Engineer: What is the target?

Analyst: An MmcQ/YjbR family DNA-binding protein from Actinomycetes, possibly just one domain. The site combines strands with loops bearing aromatic and acidic side chains. The structures and binding effects discussed here are computed predictions, not measurements.

Engineer: The target sequence is MTTRDRLRAFALSLPEATEDFPWGESAIKVNGKVFVFLGPERASGPRRATVKLDESHGHALSIEGAEPTGYGLGSSGWVTLPLRAPGVALDLLRDWVEESYRIVAPNRLVAELDARSG

The starting nanobody, numbered sequentially along its chain, is QVQLQESGGGLVQAGGSLRLSCAASGSTEGIFGMGWYRQAPGKEREFVAAINWGGSTNYADSVKGRFTISRDNAKNTVYLQMNSLKPEDTAVYYCAVFILDLGNYEYWGQGTQVTVSS

In silico complex, binder last:
């Protein structure tokens, strides 16, 4: 399984997460709102993900090839980054997907997530 | 709010070409992707082509190799070059935008008619 596949599986394991494919590109949502955008299933270039961050925002932007997501999304905390780069490990990506989930999801679902990790 | 204005539709003989344009105006911050859908009489609206903020493109299988989507970021305008047109391409073509931070909002234009005569 690719890093993208593992990250997708992790994102979908979060409470009430669902996947949608706006024009064939994977967007994973909670309560109707995207918390990770994985882009097309097949791409000619490096695989990337887009997440909304607060505490980890500066760290994510320090990754080679990472950038604030365009059209003003970067000012709202959205970062687009490559899945393969120095300093990027699957566990770190999972932490950032979870941070994005915690920012986007309603409090009830965040509480459910907290109960799982106990 | 985002307003979309399509243009470039019309009547063309099979084998001909048309170029559609869609200009976005208003609150265009947060547009993650722009694209085209079409709807023929008696059929559901179907995906045609899209281009995201990063320039990644996606096409419906029925139009690959004949249609090309492109974007002028400075003008918030997307273009659809349609070559080798077939009667089956006859439809109303709708421009759409995807706004990531606003919960998957899609704004739609009023549509432009494309009619391909045999």
């Amino acid at each position: 399984m690719t890093t993208r596949d593992r990250l997708r599986a992790f994102a979908l394991s979060l409470p009430e997460a669902t996947e949608d494919f706006p024009w064939g590109e994977s967007a994973i949502k909670v309560n109707g709102k995207v918390f990770v955008f994985l882009g097309p299933e097949r791409a000619s270039g490096p695989r990337r993900a887009t997440v909304k961050l607060d505490e980890s925002h500066g760290h994510a932007l320090s990754i080679e090839g990472a950038e604030p997501t365009g059209y003003g999304l970067g000012s709202s905390g959205w970062v687009t980054l490559p899945l393969r780069a120095p300093g990027v490990a699957l566990d770190l990506l999972r932490d950032w997907v979870e941070e994005s989930y915690r920012i986007v999801a309603p409090n009830r679902l965040v509480a459910e997530l907290d109960a799982r990790s106990g | 709010q985002v307003q979309l204005q399509e243009s470039g539709g019309g009547l063309v003989q099979a084998g001909g070409s048309l170029r559609l344009s869609c200009a976005a105006s208003g609150s265009t911050e947060g547009i993650f992707g722009m694209g085209w859908y079409r709807q023929a009489p008696g059929k559901e609206r179907e995906f045609v082509a899209a281009i995201n903020w990063g320039g990644s493109t996606n096409y419906a299988d029925s139009v690959k190799g004949r249609f090309t989507i492109s974007r002028d970021n400075a003008k918030n305008t997307v273009y659809l070059q349609m070559n080798s047109l077939k009667p089956e391409d006859t439809a109303v073509y709708y421009c759409a935008v995807f706004i990531l931070d606003l919960g998957n909002y899609e704004y739609w234009g009023q549509g432009t008619q494309v009619t391909v005569s045999s």

Tell me whether D101Y+G103E+N104S affects binding.

Analyst: It seems to: predicted binding weakens. In the binder's CDR3, Asp101 loses its salt bridge to target Lys52 and hydrogen bond to Trp78 as a basis for docking, and no reliable pose emerges. Removing that charge may matter, but three swaps share the result. The starting design stays our template, the best so far.

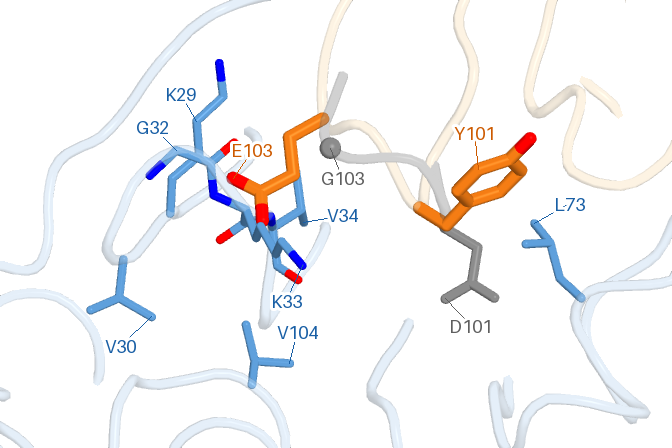
D101Y and G103E overlaid on the earlier pose near target Lys33 and Val34, with old side chains gray, new ones orange and target residues blue. Here and below, any dashes link polar atoms that lie close in one sampled model; the description keeps to bonds found in a majority of the models.

Engineer: Where does F98R+L100P+N104G stand relative to the template?

Analyst: Behind it, as predicted, with no dependable pose. In the template's CDR3, Phe98 rests on target Pro22 and Trp23, and Leu100 on Val34 and Trp78. Arginine's charge and proline's rigidity may suit these nonpolar surfaces poorly.

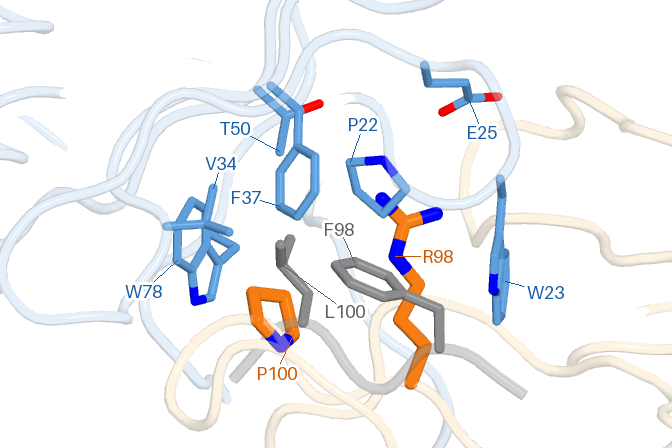
F98R and L100P near target Pro22, Trp23, Val34 and Trp78.

Engineer: Is G30F+F32I+D101S bad news for binding?

Analyst: Yes, the prediction is worse and the placement uncertain. The binder gives up both Asp101's charge and the CDR1 ring of Phe32, which lies against target Phe37 and Thr69. Either could matter.

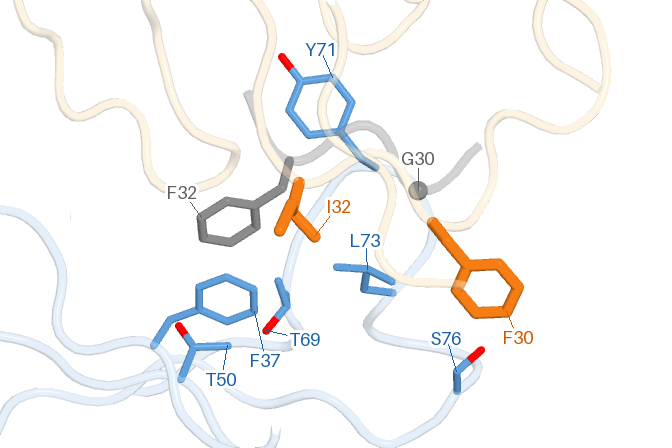
F32I and G30F near target Phe37, Thr69 and Tyr71.

Engineer: Would F98N+G103I be preferred over the template?

Analyst: No, the template is expected to bind better, and the variant finds no clear pose. Asparagine probably cannot replace Phe98's ring against target Trp23, though isoleucine may also restrict the binder's loop.

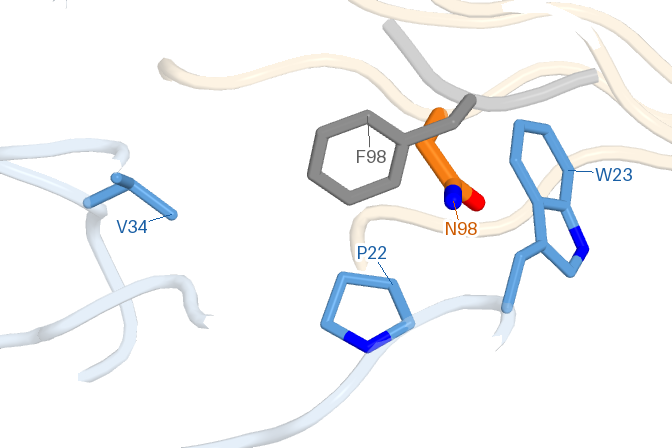
F98N near target Pro22, Trp23 and Val34.

Engineer: Good or bad for binding: G30T+F32Y?

Analyst: Neither, in the prediction, so the template stays. Binder Tyr32 preserves the packing on target Phe37 and Thr69 and adds a hydrogen bond to Glu25, while Thr30 makes no lasting contact. An extra hydrogen bond need not bring a net gain.

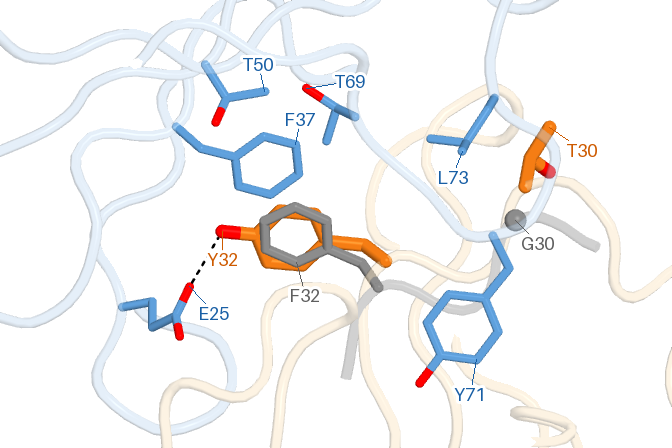
F32Y and G30T near target Glu25, Phe37 and Thr69.

Engineer: State whether G30M+F98I is favourable or unfavourable.

Analyst: Unfavourable, as modelled, and no firm pose forms. Binder Gly30 only grazes target Tyr71. Isoleucine keeps position 98 hydrophobic, so the flat ring may be what Trp23 needs, although Met30 clouds that inference.

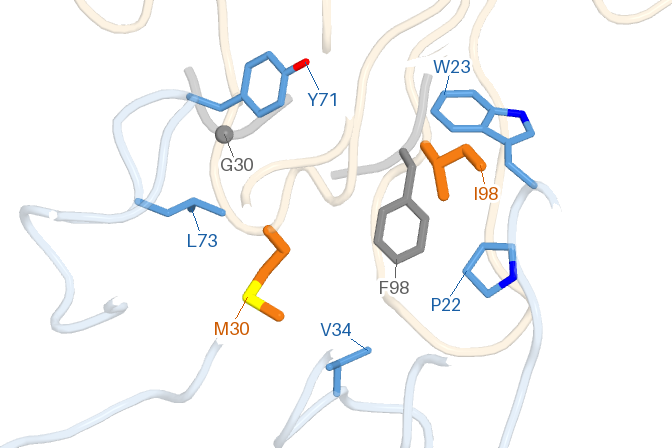
F98I and G30M near target Pro22, Trp23 and Tyr71.

Engineer: Tell me whether E29V+L100F+N104M affects binding.

Analyst: It seems to: computed binding weakens, without a trustworthy pose. Phenylalanine may be too bulky where binder Leu100 meets target Val34 and Trp78. Asn104, which leans on target Lys29, also loses its amide.

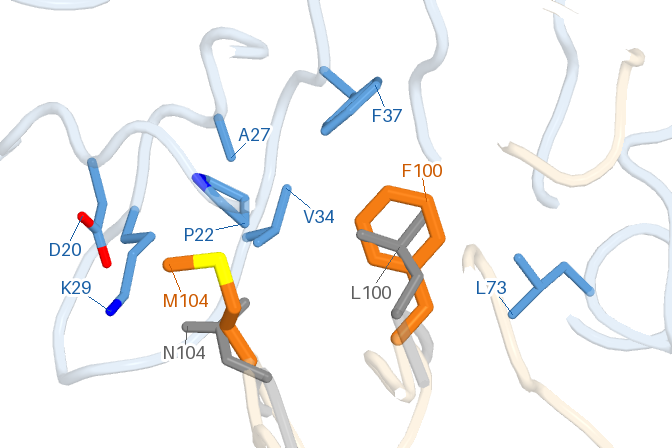
L100F and N104M near target Lys29, Val34 and Phe37.

Engineer: Where does L100R+D101G+N104L stand?

Analyst: Behind the template in predicted binding, with docking unresolved. CDR3 loses its acidic partner for target Lys52 and puts a positive charge at a hydrophobic contact, both plausible costs.

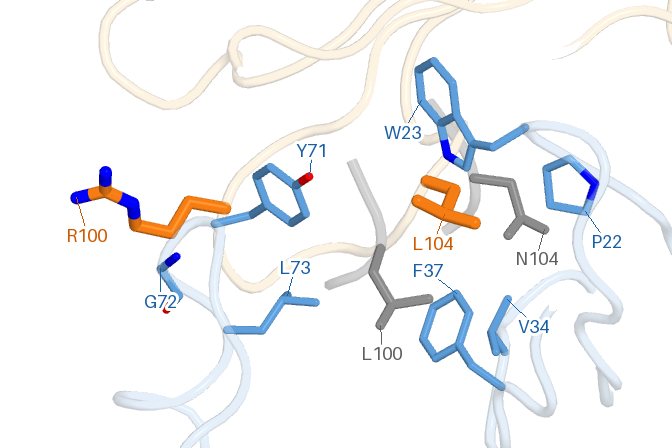
N104L and L100R near target Trp23, Val34 and Phe37.

Engineer: Is G103P+N104Y bad news?

Analyst: Yes, binding is predicted to drop, and the pose is uncertain. Binder Gly103 only brushes target Gly32 and Lys33, so contacts explain little. Proline may distort the loop, or tyrosine may fit badly near Lys29.

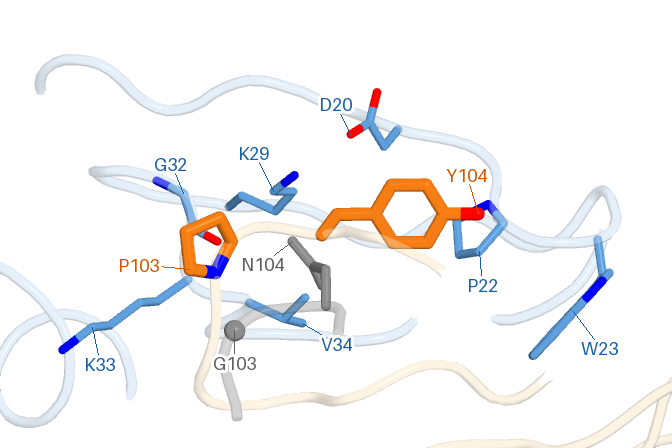
N104Y and G103P near target Lys29, Gly32 and Lys33.

Engineer: Would F32L+G33D+L100F be preferred?

Analyst: No, the template is predicted to bind better, and this variant has no convincing placement. It alters two packing residues and puts a charge at binder position 33, beside target Trp23. Their effects cannot be separated.

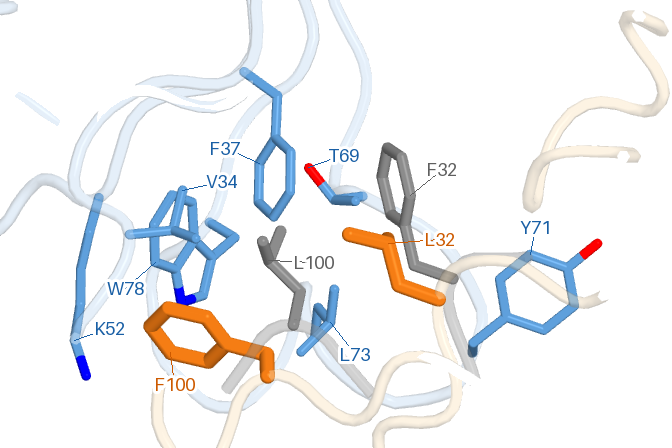
L100F and F32L near target Val34, Phe37, Thr69 and Trp78.

Engineer: Good or bad: G33Y+N104Q?

Analyst: Good, by a large predicted margin, and it becomes the template. Where CDR1's Gly33 hardly reached target Trp23, Tyr33 packs on Trp23 and Glu25 and hydrogen-bonds to Glu25. Binder Gln104 lies against target Lys33 and Val34 instead of Lys29, bonding to the Val34 backbone. Filling space and extending the amide's reach may both help.

Elsewhere, framework Tyr37 gains a hydrogen bond to the target's Pro22 backbone, and binder Leu100 shifts from Val34 to Phe37. Asp101's salt bridge disappears, so it seems dispensable in this pose.

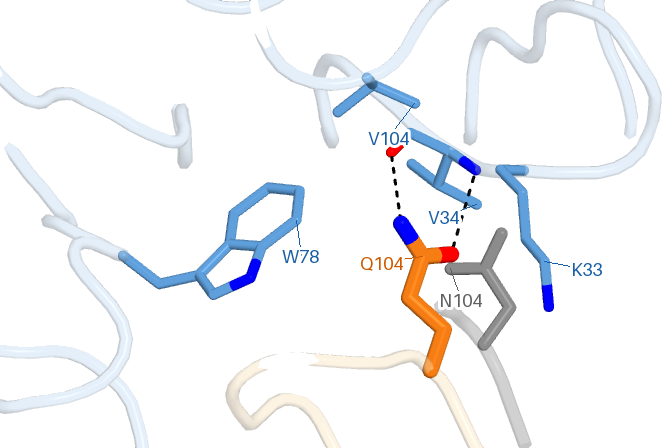
N104Q near target Lys33 and Val34, with the old binder overlaid on the new pose.

Engineer: State whether I31K+Y33F is favourable or unfavourable.

Analyst: Strongly unfavourable in the prediction, with no reliable pose. Phe33 lacks the hydroxyl that reaches target Glu25, but Lys31 also brings a charge near target Tyr71, so the hydroxyl's role is unproven.

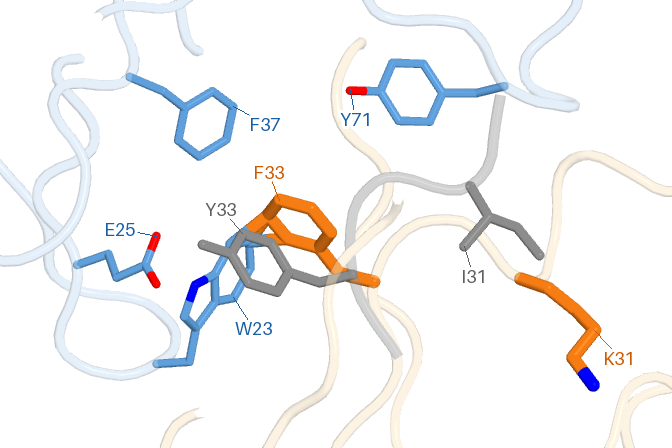
Y33F and I31K near target Trp23, Glu25 and Tyr71.

Engineer: Tell me whether E29D+W53Y+E106T affects binding.

Analyst: It seems to: predicted binding improves, and all three swaps enter the template. In CDR2, Tyr53 keeps tryptophan's packing on target Glu67, Thr69 and Gly70. It adds hydrogen bonds to Glu67 and Thr80, and through its backbone to Tyr71. Binder Thr106 rests on target Trp23, where glutamate had no stable contact, while Asp29 remains peripheral. No swap alone can take the credit.

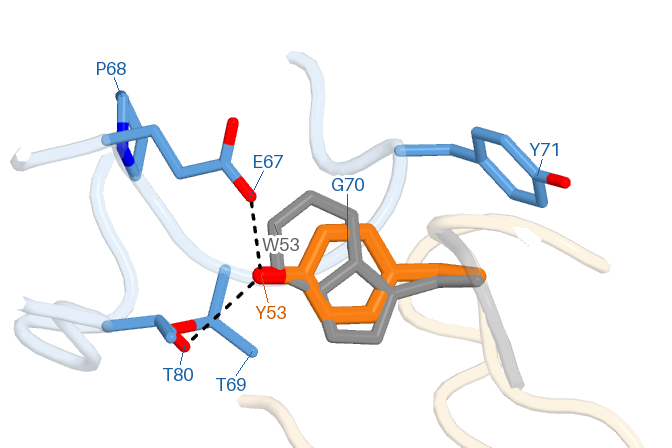
W53Y near target Glu67, Thr69, Gly70, Tyr71 and Thr80.

Engineer: Where does F32L+Y53H stand?

Analyst: Far behind the template, as computed. Binder Leu32 keeps target Phe37 but loses Thr50 and Thr69. His53 packs only on target Gly70 and Tyr71, without tyrosine's hydrogen bonds. Both smaller side chains apparently leave this surface underfilled.

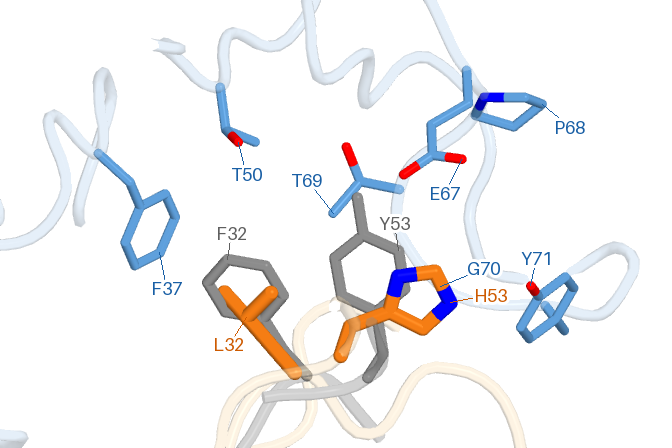
Y53H and F32L near target Phe37, Thr50, Glu67 and Tyr71.

Engineer: Is D29F+L102D+T106D bad news?

Analyst: Yes, predicted binding falls sharply and no clear pose remains. Binder positions 29 and 102 make only glancing contacts. Aspartate at 106 may be a poor neighbour for target Trp23's ring, but that is untested alone.

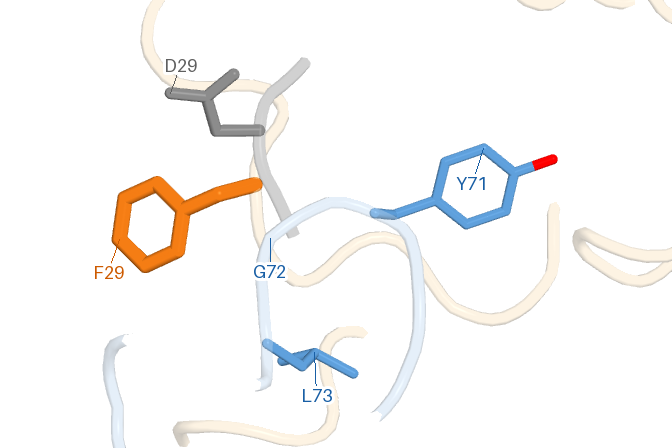
D29F near target Tyr71, Gly72 and Leu73.

Engineer: Would G54L+G103S be preferred?

Analyst: No, the template is expected to bind better. Neither binder glycine holds a steady contact, whereas Leu54 skims target Glu67 and Thr80, and Ser103's backbone bonds to Lys33. These contacts don't explain the loss; the loops may need glycine's flexibility.

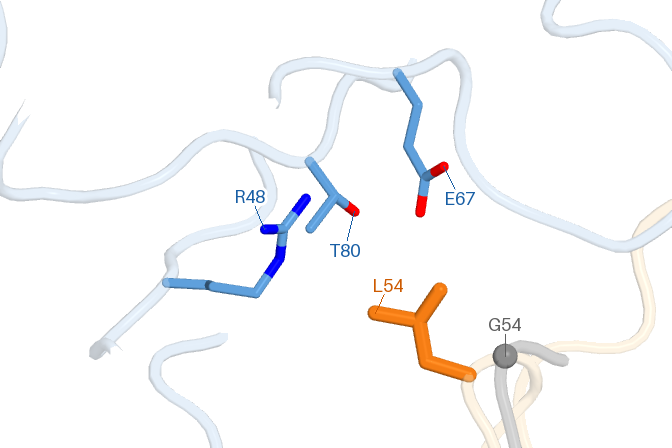
G54L near target Arg48, Glu67 and Thr80.

Engineer: Good or bad: G35Q+N58D?

Analyst: Very bad, by prediction, with docking unresolved. Binder Asn58 hydrogen-bonds to the target's Trp23 backbone and packs on Gly24. Aspartate lacks that amide donor and brings negative charge near Glu25, while Gln35 may crowd Trp23.

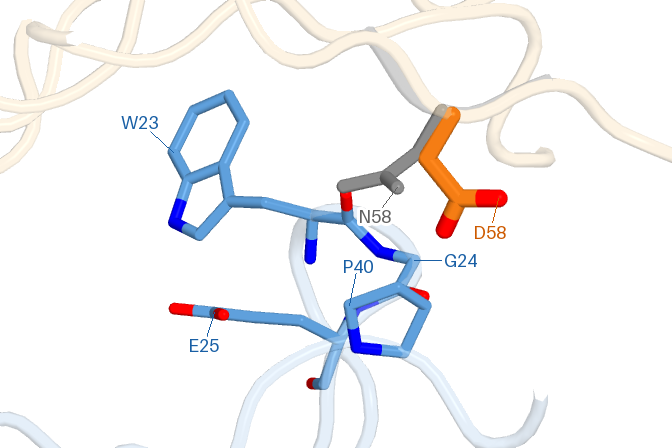
N58D overlaid on the earlier pose near target Trp23, Gly24 and Glu25.

Engineer: State whether G30R+A96Y+L100F is favourable or unfavourable.

Analyst: Strongly unfavourable, as modelled, with no dependable pose. Binder Ala96 already touches target Trp23, so tyrosine may not fit. Phe100 again appears in a weaker variant, though never by itself.

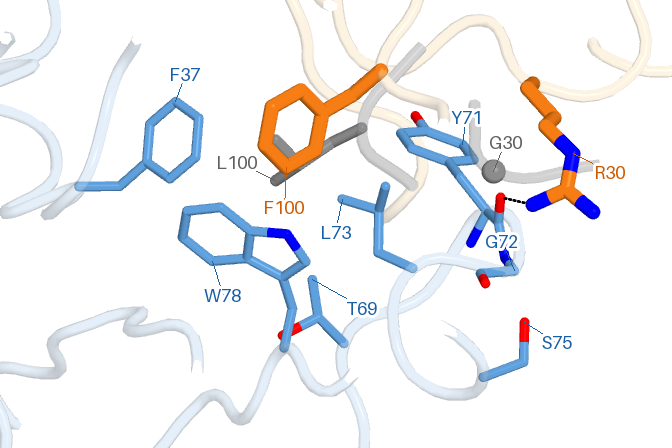
L100F and G30R near target Phe37, Tyr71 and Trp78.

Engineer: Tell me whether Y53W+L102D affects binding.

Analyst: It doesn't appear to: predicted binding is about level, so the template stays. Binder Trp53 packs on target Glu67, Thr69, Gly70 and Thr80 without tyrosine's hydrogen bonds, and Asp102 remains marginal. This suggests that a large ring at 53 matters more than those bonds.

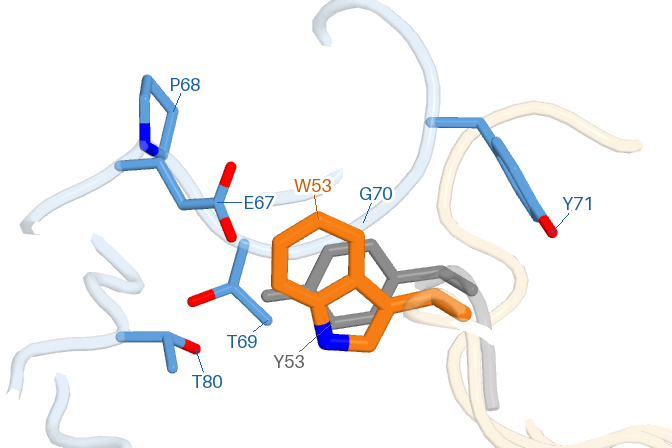
Y53W near target Glu67, Thr69, Gly70 and Thr80.

Engineer: Which design is best overall?

Analyst: The one carrying E29D+G33Y+W53Y+N104Q+E106T from two rounds. It is predicted to bind far better than the start, with moderate confidence in its interface.

Its sequence is QVQLQESGGGLVQAGGSLRLSCAASGSTDGIFYMGWYRQAPGKEREFVAAINYGGSTNYADSVKGRFTISRDNAKNTVYLQMNSLKPEDTAVYYCAVFILDLGQYTYWGQGTQVTVSS

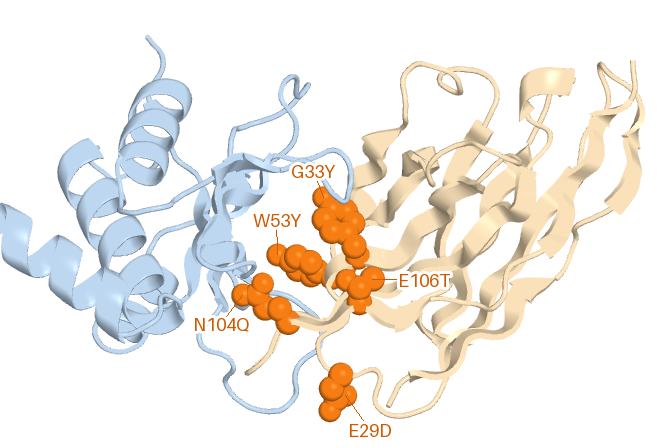
The final complex, target pale blue and binder pale orange, with side chains that differ from the start as orange spheres.

Engineer: What does this target want from a binder?

Analyst: The predictions favor surrounding target Trp23 with binder Tyr33, Tyr37, Phe47 and Phe98, alongside the small Ala50, Ala96 and Thr106. They favor an aromatic ring at 32 and leucine at 100 against target Phe37, and tyrosine or tryptophan at 53 along the Glu67 to Gly70 loop. Neutral amides at binder 58 and 104 suit the target backbone at Trp23 and Val34.

Mostly from combined swaps, the predictions argue against shrinking the rings at 32, 53 and 98, enlarging 35, 96 or 100, replacing the glycines at 54 and 103, and placing charges beside target Trp23.